Student: The target is an ArnR1-like winged helix-turn-helix domain-containing protein from Candidatus Nitrosocosmicus oleophilus, possibly just one domain of it: MLLSLKEDLIVKILEISKEGIAKSKIFESLTYLSKSQINRTLAYIVDNRMLQFTEINLQYVTTDKGLSYLEDRYNQKL

The starting binder is an antibody Fv, numbered sequentially along each chain: VH: QVQLQQSGTELVMPGASVKMSCKASGYTFTSYSTHWVKQRPGQGLEWIGSIFPYNGKTSHNEKFKGKATLTVDESSSTAYMQLSSLTSEDSAVYFCSRLIEGLDYFEYWGQGTSVTVSS VL: DIVLTQSPAILSVSPGERVSFSCRASQNIGDYLHWYQQRTNESPRLIIKYEDMLQSGIPSRFSGSGSGTDFTLSINSVESEDIADYYCQQTDSDPWTFGGGTKLELK

In silico complex, binder last:
């Protein structure tokens, strides 16, 4: 069910991942959510190619597609 | 396009060893672990282990320690698995696989390598 | 090791029927359960992740449900292309384990 995902959470994760962020730091930034909710949202974002991960530094980084998604959201709010 | 191309079918004698390959393309090979999965005829799947090409670190299901040896060749973007001291229990299809972006399910699979240990 | 028990071993159905696959875990695994489809002579293919999230590109007739220890994969109207083996996988605890599979076949 897409109703379990919120656009605000997607935007938040993409914003904090712009410069690279460890998965553990994503969880720390979102302590009001369960581990399951965060993992499910990450899976959605990754499936849509908006985040990239590397095991070398164990970090997520927002992709060009993710940045475009953020830009579209900012433009719509203007 | 992420692709994993595995080596061909092996027919081997008991007691021998076999080494199979998994050539990766469409992604930075050193940035992701390669996982190996066993499937015996009429049975489920078993996770064997993984190798991280960046530093060669391996992880094994305890059941397969001493049976499976995992290596990589970074220059050819190829992962290898060698099975030793083959018995009929080792007759199976072996898949290489990769997780999706820091998550815990397998999105990318090779086509499998069939190993038959003759009796 | 966490044991996943899939039942039944074989499901025989007619096209258009609804079918359900059972996967039961030997301990609570939360929603760290994934479902794979494997057609004859093919590699496994992810269809459901995290208990109920449909993978991109998978038809909406597939759905997942359950929680904790008791999980269900459903197809609401079986098509001939759905003939395959289905496996559940848990990733809550090391080592990751799979169920024994359920074969779907046509009557």

Where is the site?

Tutor: It spans a helical face, including target Ser36 to Asp47, and a strand-and-loop stretch from Phe53 to Tyr60. Binder residues carry VH or VL; the rest are the target's. All structures and effects of swaps here are computed predictions, not measurements.

Student: Would VH Tyr32Asn with VL Tyr32Lys raise or lower binding relative to the start?

Tutor: Lower it, by prediction, so the start remains the working design. VH Tyr32 lies against Phe53 and hydrogen-bonds to its backbone, whereas asparagine only grazes Glu55. VL Lys32 loses the tyrosine's hydrogen bond to Asn39. Either loss could be responsible.

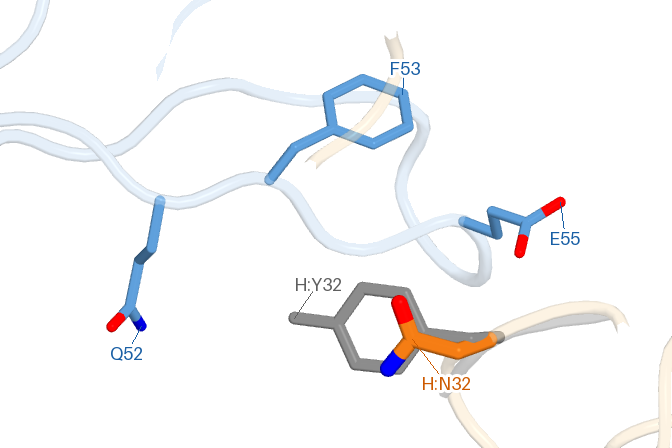
VH Tyr32Asn, with the old side chain gray, the new one orange, and target Gln52, Phe53 and Glu55 blue. The close-ups each come from a single predicted structure, whose polar contacts are dashed; some don't hold up in repeat predictions, and the text doesn't count them.

Student: Should VH Phe52Tyr with VL Asp52Asn be considered a downgrade?

Tutor: Yes, a predicted downgrade, and it is dropped. VH Phe52 rests against Glu55 and Ile56, but tyrosine merely brushes Leu58. VL Asn52 reduces a salt bridge with Arg40 to an ordinary hydrogen bond. VH Thr28 gains Glu55, while VH residues 31 to 33 lose backbone-mediated bonds to Phe53 and Glu55.

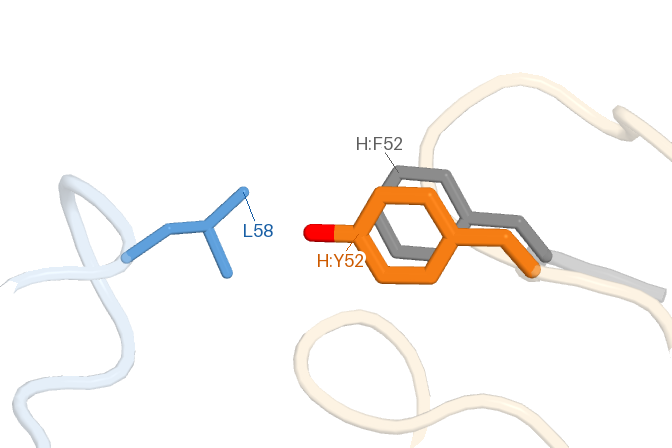
VH Phe52Tyr near target Leu58, with the old binder laid onto the new pose.

Student: After VH Leu103Ile and VL Tyr32Gly, how well does the candidate bind?

Tutor: Better than before, the predictions say, and it becomes the working design. VH Ile103 keeps leucine's hydrophobic patch of Leu42, Ala43 and Val46. VL Gly32 gives up the Asn39 hydrogen bond. The pose shifts, with VH Thr28 engaging Glu55 as VH residues 31 to 33 lose bonds. Removing the ring may let the binder resettle, but neither swap is isolated.

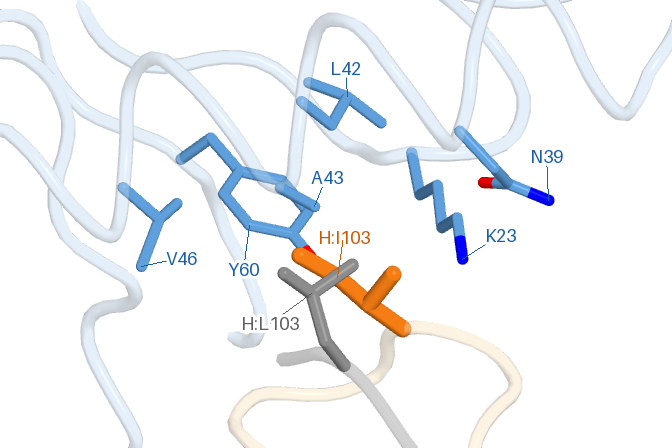
VH Leu103Ile among target residues including Leu42, Ala43 and Val46.

Student: Do VL Asp31Phe and VL Tyr50Phe give better affinity than the working design has?

Tutor: Yes, better predicted affinity, and both carry forward. VL Phe31 trades a salt bridge with Arg40 for packing against Gln37 and Arg40, plus a backbone hydrogen bond to Ser36. Those long side chains offer a ring plenty of surface. VL Phe50 retains tyrosine's contacts with Asn39, Arg40 and Ala43, so the hydroxyl seems dispensable.

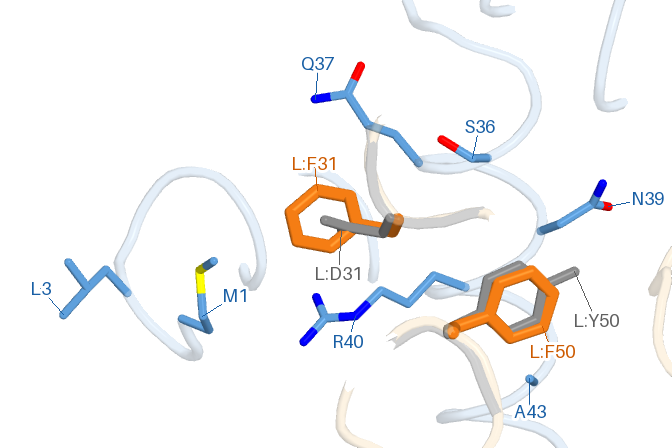
VL Tyr50Phe and VL Asp31Phe with target residues including Gln37, Asn39, Arg40 and Ala43.

Student: Do VL Phe50Ser and VL Asp52Glu leave affinity intact?

Tutor: No, predicted affinity drops sharply, and neither stays. VL Ser50 still reaches Arg40 but no longer covers Asn39 and Ala43. VL Glu52 preserves the Arg40 salt bridge and VL Glu51 joins in, suggesting that extra charge pairing cannot replace the ring's packing.

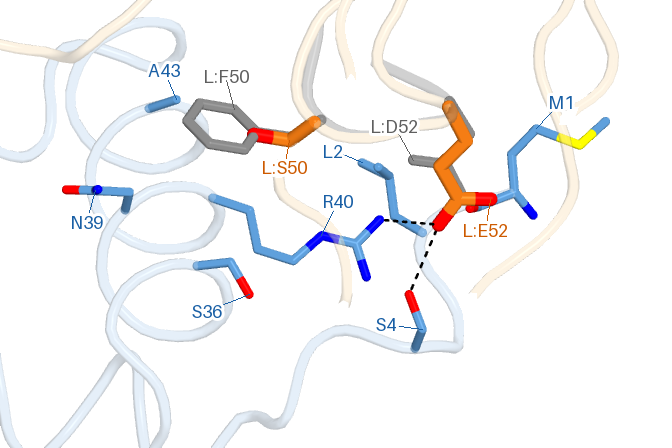
VL Phe50Ser and VL Asp52Glu with target residues including Asn39, Arg40 and Ala43.

Student: Would VH Tyr54Phe with VL Glu51Asp raise or lower binding?

Tutor: Neither; expected binding is about unchanged, so the working design stands. Either ring at VH 54 leans on Leu58, and neither acid at VL 51 makes steady contact.

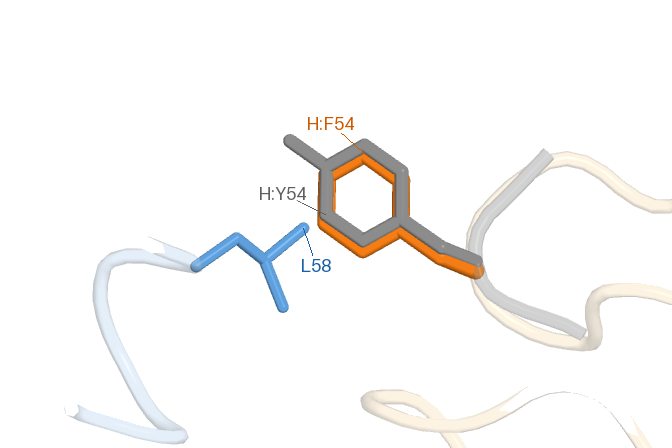
VH Tyr54Phe beside target Leu58.

Student: Is the candidate with VH Ser31Asn and VH Gly102Phe a downgrade?

Tutor: Yes, a computed downgrade, so it is set aside. VH Asn31 keeps the bond to Glu55's backbone but moves its packing to Leu58. VH Phe102 reaches Phe53 and bonds through its backbone to Lys23, where glycine makes only light contacts. However, VH Thr28 loosens on Glu55 and VH Tyr54 loses Leu58, perhaps because added bulk displaces the loops.

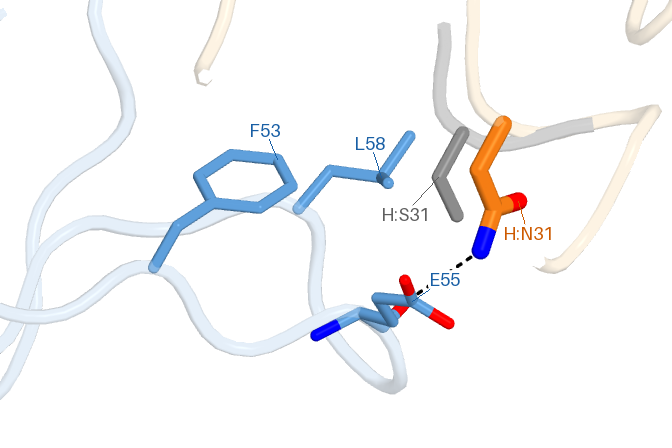
VH Ser31Asn with target Phe53, Glu55 and Leu58.

Student: How well does it bind after VL Asp92Glu?

Tutor: About as well as before, as modelled, and the swap is not kept. Aspartate only skims Ser36, while the longer glutamate hydrogen-bonds to it, and VL Thr91 gains a bond to Lys35. Such bonds may simply replace ones to water.

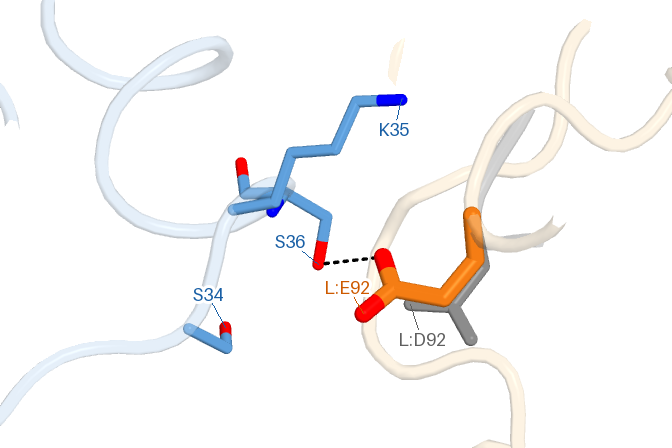
VL Asp92Glu with target Ser34, Lys35 and Ser36.

Student: Does VL Ile29Leu give better affinity?

Tutor: No, about equal predicted affinity, so isoleucine stays. It hardly reaches Ser36, and leucine has no steady contact. Added packing elsewhere, on Ser36, Asn39 and Arg40, brings no evident benefit.

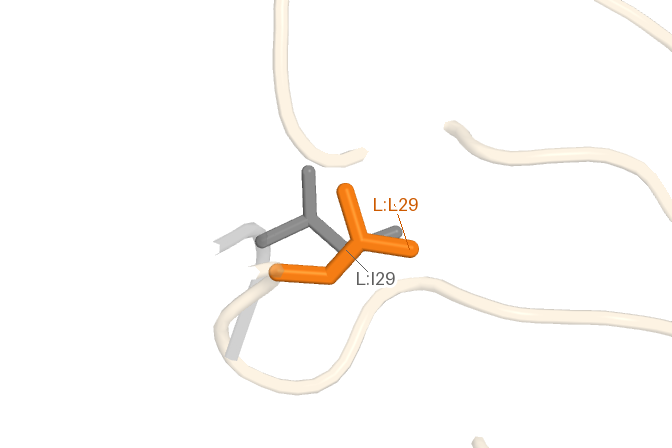
VL Ile29Leu, with no target residue close enough to draw.

Student: Does VL Asp92Thr leave affinity intact?

Tutor: Yes, computed affinity is intact, and the working design is unchanged. Both residues just graze Ser36, so the charge here appears unimportant.

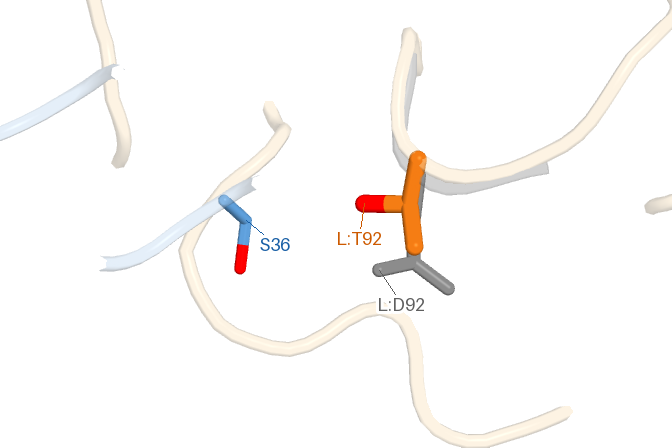
VL Asp92Thr near target Ser36.

Student: Would VH Thr28His with VL Phe31Tyr raise or lower binding?

Tutor: Neither, by prediction, and the pair is left behind. VH His28 loses threonine's hydrogen bonds to Glu55 but sits against Glu55 and Ile56, which may compensate. VL Tyr31 reproduces phenylalanine's contacts.

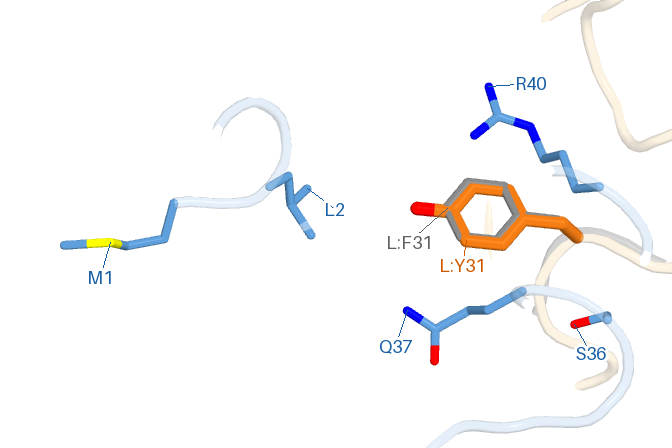
VL Phe31Tyr with target residues including Ser36, Gln37 and Arg40.

Student: Should VH Ile100Tyr count as a downgrade?

Tutor: No, a predicted upgrade, and it joins the working design. Isoleucine lies against Phe53, whereas tyrosine only brushes Val46 and Asp47, and VH Ile103 gains packing with Val46. The credit belongs to this lone swap, though these contacts do not fully explain it.

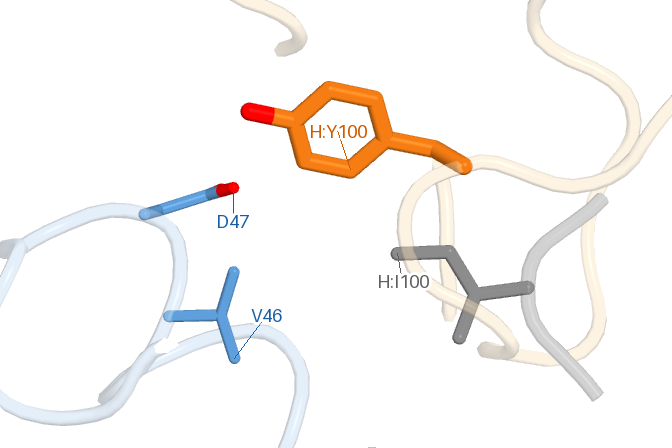
VH Ile100Tyr near target Val46 and Asp47, with the old binder laid onto the new pose.

Student: After VH Asp104Glu and VL Glu51Ile, how well does the candidate bind?

Tutor: About as well as before, in prediction, so neither is adopted. VH Glu104 exchanges a salt bridge with Lys23 for a hydrogen bond to Asn39. VL 51 still lacks steady contact, while VL Asp52 picks up Leu2 and Leu3.

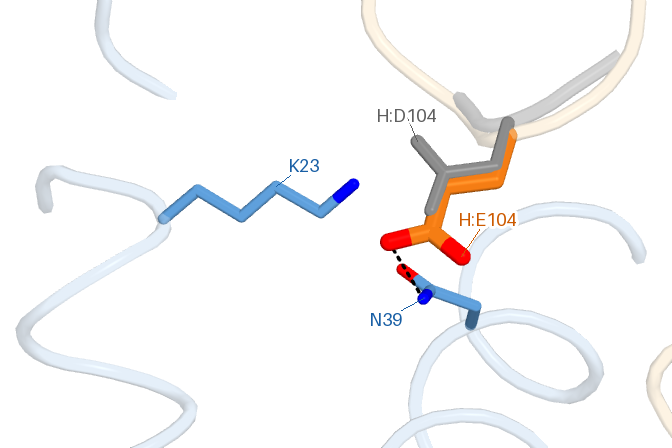
VH Asp104Glu with target Lys23 and Asn39.

Student: Does VL Glu51Ile alone give better affinity?

Tutor: No, modelled affinity is about equal, and glutamate stays. Isoleucine lightly meets Leu3, and VL Asp52 again gains Leu2 and Leu3. This implies that VH Asp104Glu is roughly neutral too.

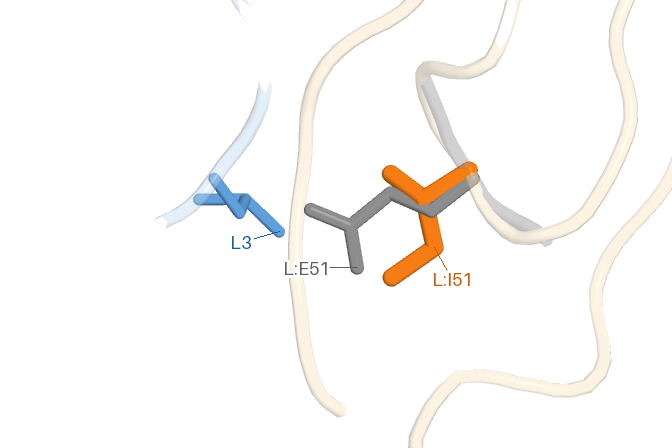
VL Glu51Ile near target Leu3.

Student: Do VH Tyr54Ser and VL Phe50Arg leave affinity intact?

Tutor: No, predicted affinity falls steeply, and both are discarded. The candidate cannot be placed reliably, so its contacts are unknown. It removes the rings covering Leu58 and the helix around Arg40, and the new arginine might repel Arg40.

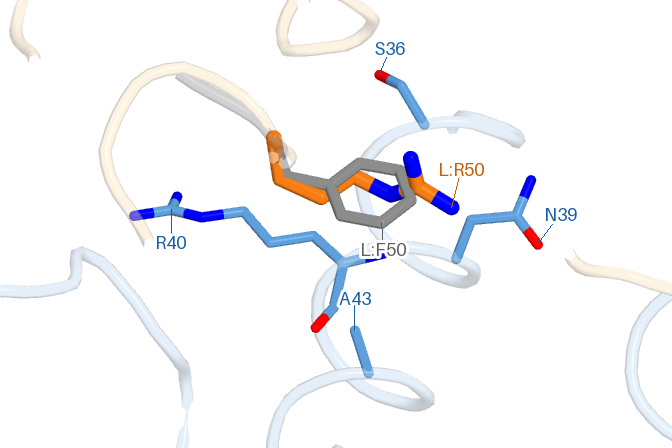
VL Phe50Arg laid onto the earlier design's pose, with target Ser36, Asn39, Arg40 and Ala43.

Student: Would VH Ser31Gln with VH Tyr32Ser raise or lower binding?

Tutor: Lower it greatly, the predictions say, so neither is kept. VH Gln31 still touches Glu55 but loses the bond to its backbone. VH Ser32 forfeits tyrosine's packing against Phe53 and Glu55 and its hydrogen bond to Glu55. VH Thr28 also loosens, so the whole loop's grip seems to suffer.

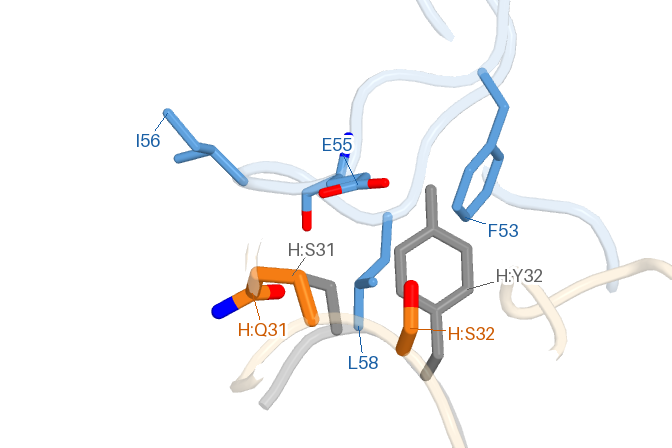
VH Ser31Gln and VH Tyr32Ser with target Phe53, Glu55, Ile56 and Leu58.

Student: Which design is best overall?

Tutor: The one carrying VH Ile100Tyr, VH Leu103Ile, VL Asp31Phe, VL Tyr32Gly and VL Tyr50Phe. It has a confidently modelled interface and is predicted to bind far better than the start: VH: QVQLQQSGTELVMPGASVKMSCKASGYTFTSYSTHWVKQRPGQGLEWIGSIFPYNGKTSHNEKFKGKATLTVDESSSTAYMQLSSLTSEDSAVYFCSRLYEGIDYFEYWGQGTSVTVSS VL: DIVLTQSPAILSVSPGERVSFSCRASQNIGFGLHWYQQRTNESPRLIIKFEDMLQSGIPSRFSGSGSGTDFTLSINSVESEDIADYYCQQTDSDPWTFGGGTKLELK

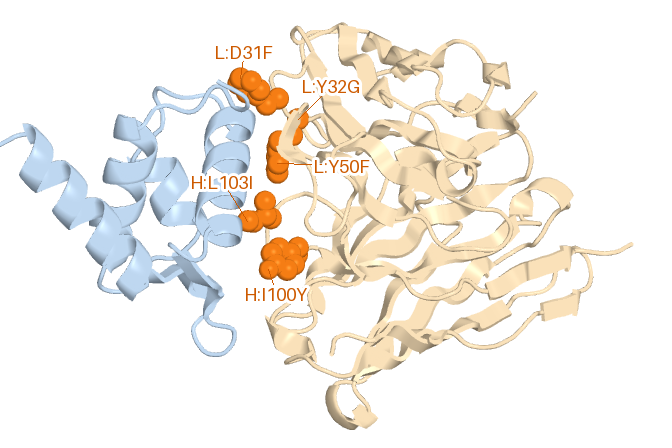
The final complex, target pale blue and binder pale orange, with side chains that differ from the start as orange spheres.

Student: What does this target want from a binder?

Tutor: On the helix, the predictions favor aromatic rings at VL 31 and VL 50 around Arg40, an acid at VL 52 to pair with it, and VL Lys49 opposite Asp47. They favor aliphatic VH Ile103 against Leu42, Ala43 and Val46, together with glycine at VL 32, and tyrosine at VH 100.

Along the strands and loop, they favor VH Tyr32 over Phe53, small polar VH Ser31 at Glu55, and a ring at VH 54 against Leu58. VH Glu101 and VH Gly102 contribute backbone bonds to Tyr60 and Lys23. VL 29, VL 51 and VL 92 tolerate the swaps tried, without gain.

They argue against losing the ring at VH 32 or VL 50, and against enlarging VH 31 or VH 102, though each warning rests on paired swaps.